Designing a minibinder against a RelE/ParE family toxin

This site on a bacterial type II toxin-antitoxin toxin of the RelE/ParE family poses a mixed chemical problem. Aliphatic and aromatic side chains lie among arginines and exposed backbone groups, so a binder must cover nonpolar surface while accommodating charge and hydrogen bonding.

Target sequence: MKLVIVPPALAELQDAADHYALQGGIKLGADFVAEFERVANLLLTIPQLGSPAHGARRYFMSKFPYCVIYQVIPDEVRILAVAHQRRRPGYWRGRNTKI

Starting binder, 65 residues with two helices at the interface: NKILRKILIDIFRFLNQSQEDLFVIYEKYKDEVDPGLLKKIYKKIKSSIVKAKEILEKILEELDQ

Backbone model:
């Protein structure tokens, strides 16, 4: 099982980590990245954990008010978004499908 | 046991949804009550949900072995 992070989701991950680093110091930004990595590894092992959402799956992160939006396709977990919970559901719809 | 694994995933999704809903409830009322007290209650309930989710993650990982 392979992990793929689409470019817009990678940007969102980096922006979120930078936001927390500015707000609470470098350790807090690093904690966000570590939590994302933990979630990504969990989803590679148990891809069904996320709830169905607008043609994808959504996993709410335990330590931060962010969701990981992803698709499960043969041999791949594809991360479509790293989204703050307040973002409009489904804003990431144009990111799915292209291999 | 495939049925047990499915049941545990269903329970996990329930807990995950509850954590999301708890955050929404907290955000809705945080400006209407003593922010310190509501935040303390929110953090305690969230911590309990997170611990339950961690227990299920471990059990699911063990079942896949």

Every structure and every change in binding described here comes from computation, not experiment. Each variant is built on and compared with the reference, the best design so far, which is initially the starting binder.

Variant 1. Phe12→His is paired with Asp64→Ala. Phe12, on binder helix 1, rests against target Leu49 and Tyr59, while Asp64, on helix 2, grazes target Thr45 and Ile46. The variant is a comparable predicted binder, and the reference stands. His12 keeps both partners and Ala64 still brushes Thr45, though the pairing hides each mutation's separate effect.

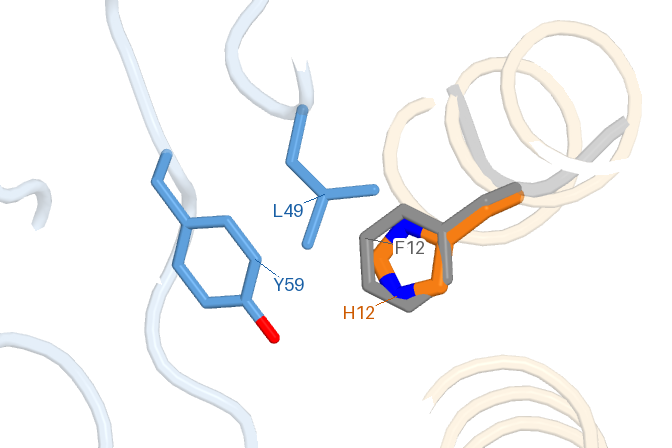
Phe12→His beside target Leu49 and Tyr59, with the old side chain in gray, the new one in orange and target residues in blue. Dashes in these pictures mark polar contacts in a single prediction; a bond that most other predictions lack is treated as absent in the text.

Variant 2. Gln19→Ala shortens a helix 1 residue that lies against target Phe60 and hydrogen-bonds to the backbone of target Ser62. The result is a poorer predicted binder and is dropped. No reliable pose emerges, but a methyl group presumably cannot replace glutamine's reach or its amide.

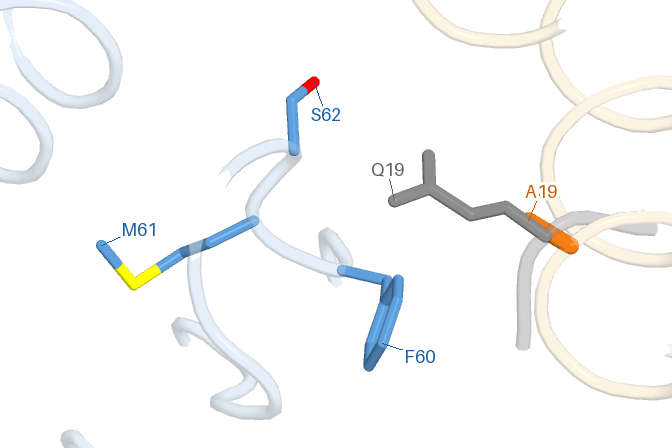
Gln19→Ala, laid onto the earlier design's pose, near target Phe60, Met61 and Ser62.

Variant 3. Ile9→Thr comes with Lys53→Leu. Ile9, on helix 1, contacts target Gln48, and Lys53, on helix 2, hydrogen-bonds to target Ser62. Predicted binding is about level, so neither is kept. Thr9 still meets Gln48, whereas Leu53 only skims Ser62. Other contacts shift, and a new hydrogen bond from binder Asn16 to the target's Phe60 backbone may help offset the losses.

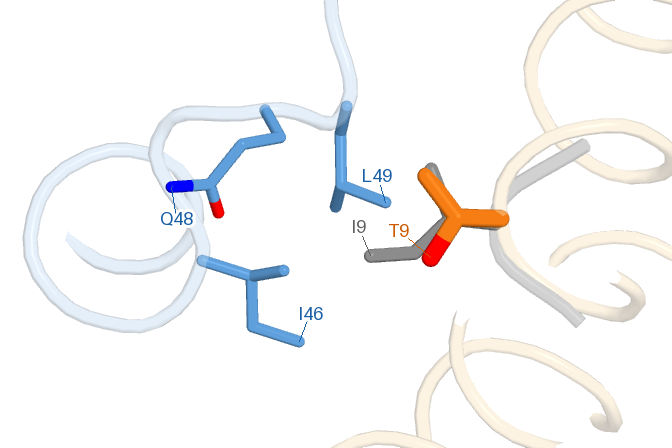
Ile9→Thr near target Ile46, Gln48 and Leu49.

Variant 4. Glu61→Ile replaces a helix 2 acid that lightly touches target Leu42. This is a better predicted binder and becomes the reference. Ile61 merely brushes target Thr45 and Ile46, so contacts explain little. A nonpolar side chain may suit this largely hydrophobic edge better than a carboxylate that needs water.

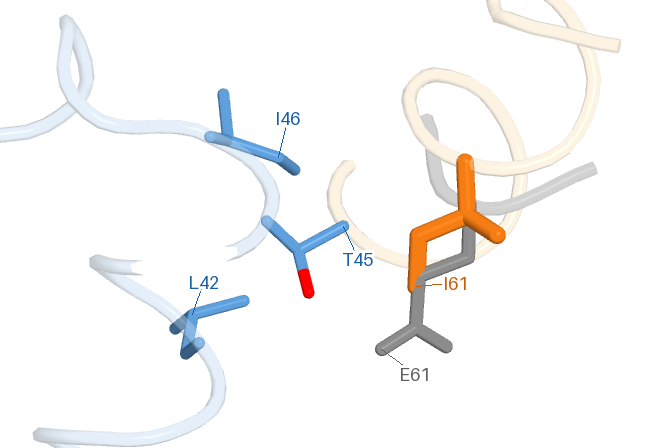
Glu61→Ile near target Leu42, Thr45 and Ile46.

Variant 5. Phe12→His now appears alone, again changing the ring that sits on target Leu49 and Tyr59. It gives a poorer predicted binder and is set aside. His12 retains those neighbors, but binder Gln19 and Lys53 lose their hydrogen bonds to target Ser62, while Asn16 gains others. The smaller, more polar ring may cover the patch less well, although variant 1 shows that a penalty does not appear in every context.

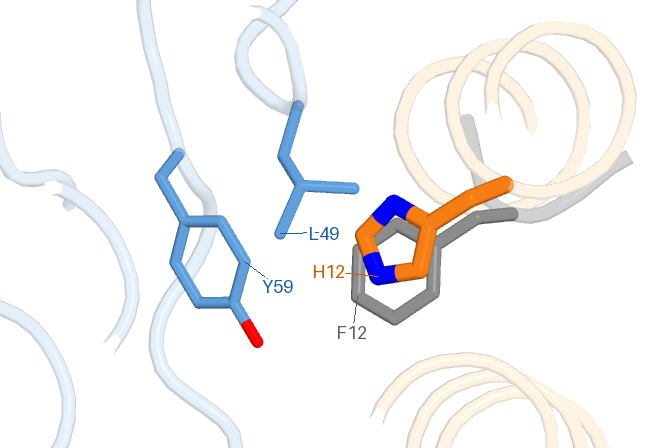
Phe12→His against target Leu49 and Tyr59.

Variant 6. Ile9→Lys puts a positive charge in place of the branched hydrocarbon lying on target Gln48. The variant is a far poorer predicted binder and is discarded. Its pose is uncertain. Since threonine is tolerated here in variant 3, the likely trouble is lysine's length or its charge, facing an arginine-rich site.

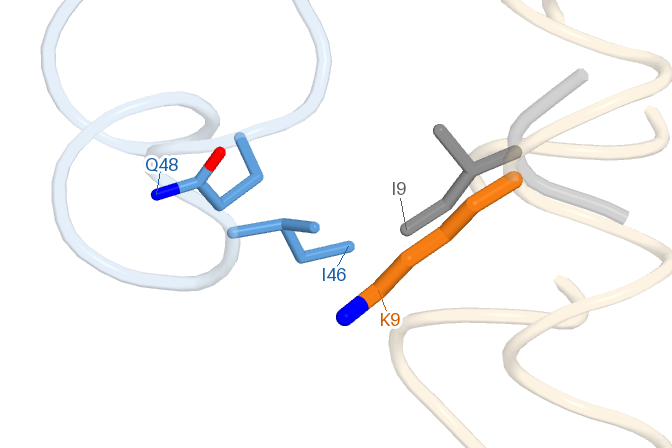
Ile9→Lys near target Ile46 and Gln48.

Variant 7. Glu20→Tyr changes a helix 1 residue that forms a salt bridge with target Arg58 and leans on target Phe60. A far better predicted binder results, and it takes over as the reference. Tyr20 gives up the salt bridge but stays on Phe60. Binder Arg13 and Asn16 gain hydrogen bonds to target Ser51, and Asn16 also to the Arg58 backbone, while those to Ser62 disappear. Similar shifts occur in variant 5, so aromatic packing on Phe60 is the more plausible source of the gain.

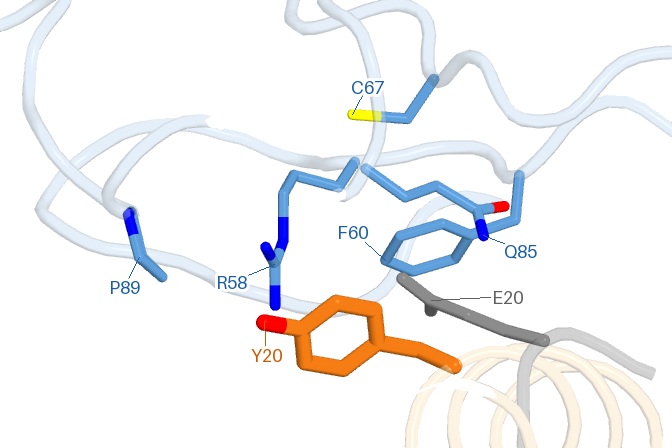
Glu20→Tyr among target Arg58, Phe60, Cys67, Gln85 and Pro89.

Variant 8. Leu60→Phe enlarges a helix 2 side chain that nestles against target Ile46. This makes a poorer predicted binder, so leucine stays. Phe60 of the binder reaches target Leu49 as well as Ile46, and the added contact does not explain the decline. The rigid ring may simply fit less comfortably.

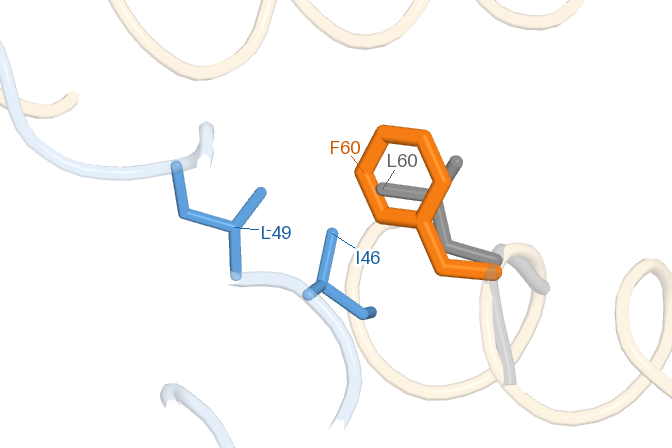
Binder Leu60→Phe beside target Ile46 and Leu49.

Variant 9. Gln17→His alters a helix 1 residue in glancing contact with target Ser51. The variant is a poorer predicted binder and is not retained. His17 is just as peripheral, but the backbone of binder Arg13 loses its hydrogen bond to Ser51. Perhaps the ring disturbs how the helix sits on this strand.

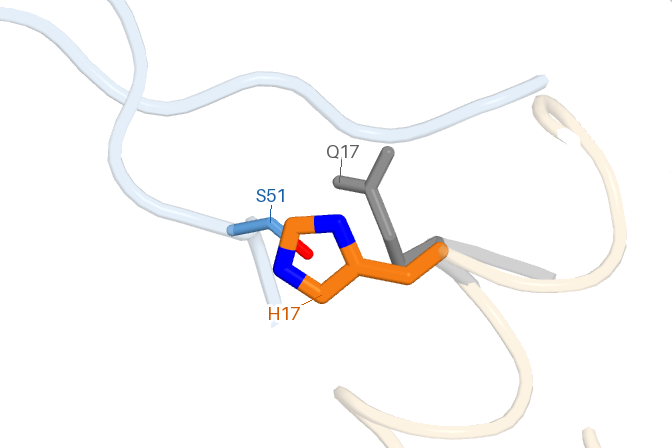
Gln17→His beside target Ser51.

Variant 10. Tyr20→Ile exchanges the ring on target Phe60 for a branched aliphatic group. The outcome is a far poorer predicted binder, with no dependable pose, and tyrosine remains. Hydrophobicity alone is evidently insufficient. Isoleucine probably lacks the reach and polar tip that both glutamate and tyrosine offer, as well as tyrosine's flat face.

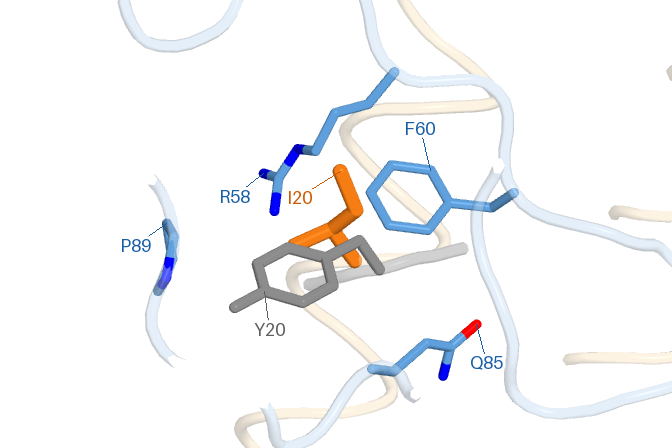
Tyr20→Ile, laid onto the earlier design's pose, near target Arg58, Phe60, Gln85 and Pro89.

Variant 11. Ile9→Leu accompanies Arg13→Gln, both on helix 1. In the reference, Ile9 touches target Ile46 and Gln48. Arg13 lies along Gln48, hydrogen-bonds to that residue's backbone and to Ser51, and sits close to target Arg57. Together the mutations give a better predicted binder, the new reference. Leu9 stays on Gln48, and Gln13 preserves the hydrogen bonds without placing a like charge beside Arg57, though binder Leu9 and Leu60 no longer pack against Ile46. Relief of repulsion is a reasonable explanation, but neither mutation is tested alone.

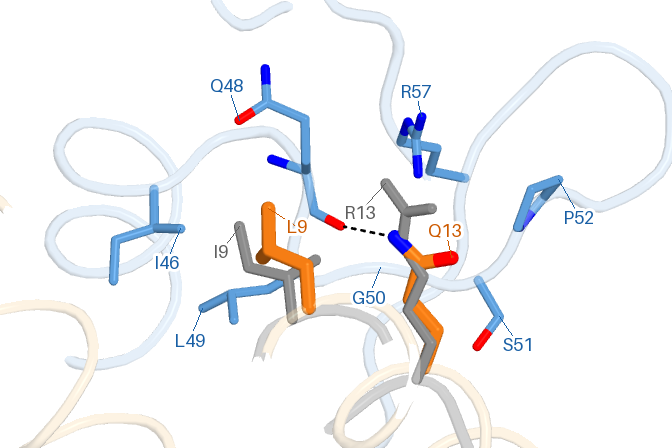
Arg13→Gln and Ile9→Leu along target Ile46, Gln48 to Pro52, and Arg57.

Variant 12. Phe12→His is combined with Gln17→Asp. Phe12 covers target Leu49 and Tyr59, and Gln17 skims target Ser51 and Arg58. This is a similar predicted binder, leaving the reference unchanged. His12 keeps its packing and adds a hydrogen bond to the Leu49 backbone, while Asp17 hydrogen-bonds to Ser51 and pairs with Arg58. However, binder Glu57 loses its salt bridge to target Arg38, so gains and losses may cancel.

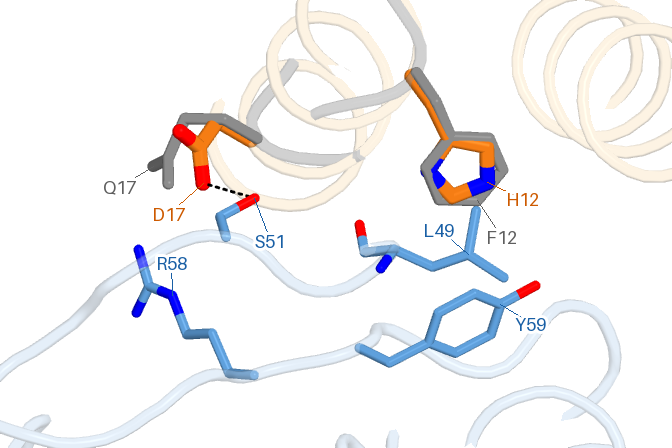
Phe12→His and Gln17→Asp near target Leu49, Ser51, Arg58 and Tyr59.

Variant 13. Asp64→Glu lengthens an acid at the end of helix 2 that grazes target Thr45 and Ile46. Predicted binding is essentially unchanged, and the mutation is not adopted. Glu64 remains equally marginal despite small rearrangements elsewhere. Together with variant 1, this suggests that the position contributes little.

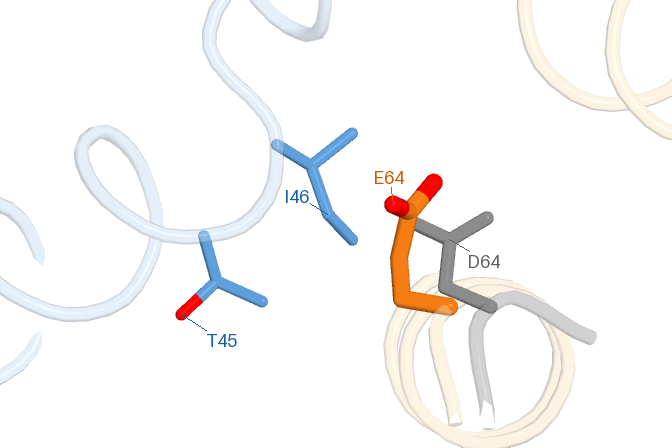
Asp64→Glu near target Thr45 and Ile46.

Variant 14. Phe12→His is joined by Val24→Lys. Phe12 lies on target Leu49 and Tyr59, while Val24, on helix 1, has no lasting target contact. The variant is neither a better nor a poorer predicted binder, and the reference holds. Lys24 also stays clear of the target. His12 again bonds to the Leu49 backbone, and binder Glu57 again loses target Arg38. That backbone bond, absent in variant 5, may compensate for histidine's polarity here.

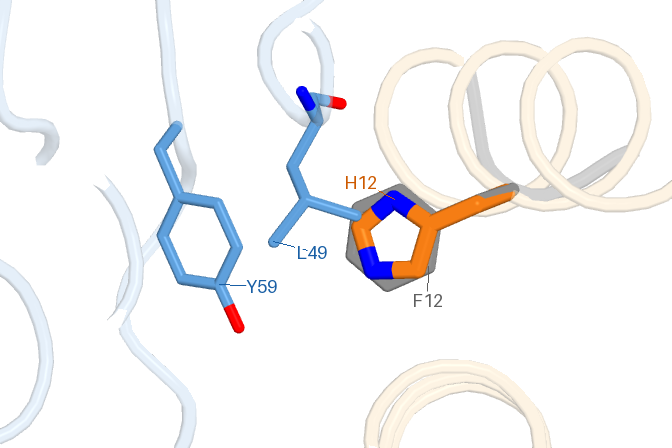
Phe12→His next to target Leu49 and Tyr59.

Variant 15. Phe12→Tyr and Tyr20→Leu change the rings resting on target Leu49 and Tyr59 and on target Phe60, respectively. The pair yields a far poorer predicted binder and is dropped. No trustworthy pose is obtained. Variant 10 makes loss of the ring at position 20 the likelier cause, but the added hydroxyl at position 12 cannot be excluded.

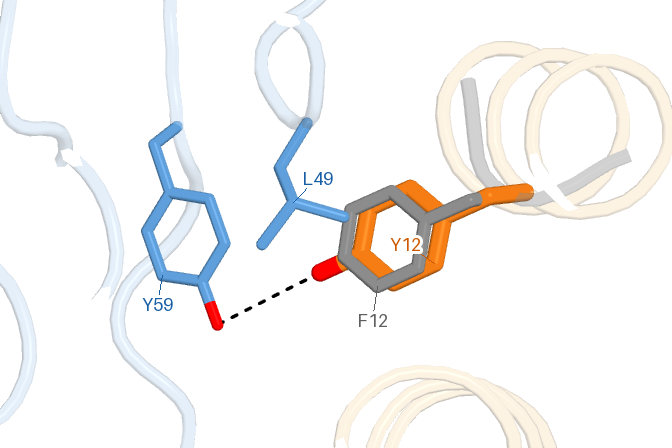
Phe12→Tyr near target Leu49 and Tyr59.

Variant 16. Gln17→Asp is made with Ile45→Val. Gln17 brushes target Ser51 and Arg58, and Ile45, on helix 2, makes no consistent target contact. The result is a roughly equivalent predicted binder, so neither is carried forward. Val45 remains off the interface, and Asp17 hydrogen-bonds to Ser51 without the salt bridge of variant 12. An exposed hydrogen bond may gain little over those the same groups make with water.

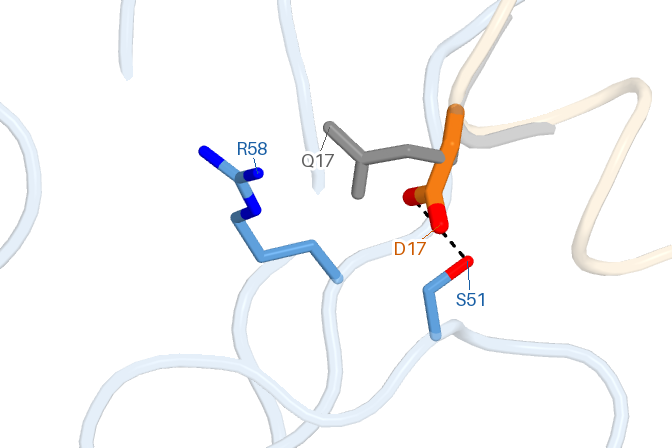
Gln17→Asp near target Ser51 and Arg58.

The best design overall is variant 11, which carries Ile9→Leu, Arg13→Gln, Glu20→Tyr and Glu61→Ile. It is a far better predicted binder than the start, and its interface is modelled with confidence.

Final sequence: NKILRKILLDIFQFLNQSQYDLFVIYEKYKDEVDPGLLKKIYKKIKSSIVKAKEILEKILIELDQ

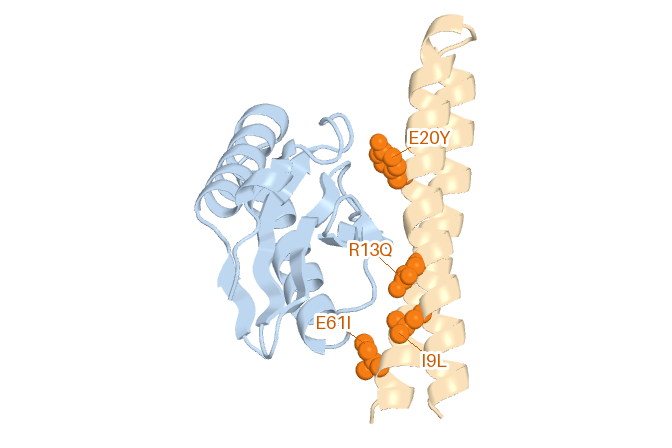
The whole final complex, with the target in pale blue, the binder in pale orange and side chains that differ from the start as orange spheres.

The predictions favor a binder whose first helix presents tyrosine at position 20 to target Phe60 and phenylalanine at position 12 to target Leu49 and Tyr59, where histidine at best breaks even. Around these rings, the binder's amides Gln13, Asn16 and Gln19 hydrogen-bond to the target's backbone and to Ser51. Position 9 suits an uncharged side chain such as leucine against target Gln48. On helix 2, leucine is preferred to phenylalanine at position 60, and isoleucine to glutamate at 61. Binder Glu27 and Glu57 pair with target Arg86 and Arg38 in the model, although their importance is not tested directly. The predictions argue against branched aliphatic residues at position 20, lysine at 9, alanine at 19, histidine at 17 and, more tentatively, a positive charge at 13 beside target Arg57.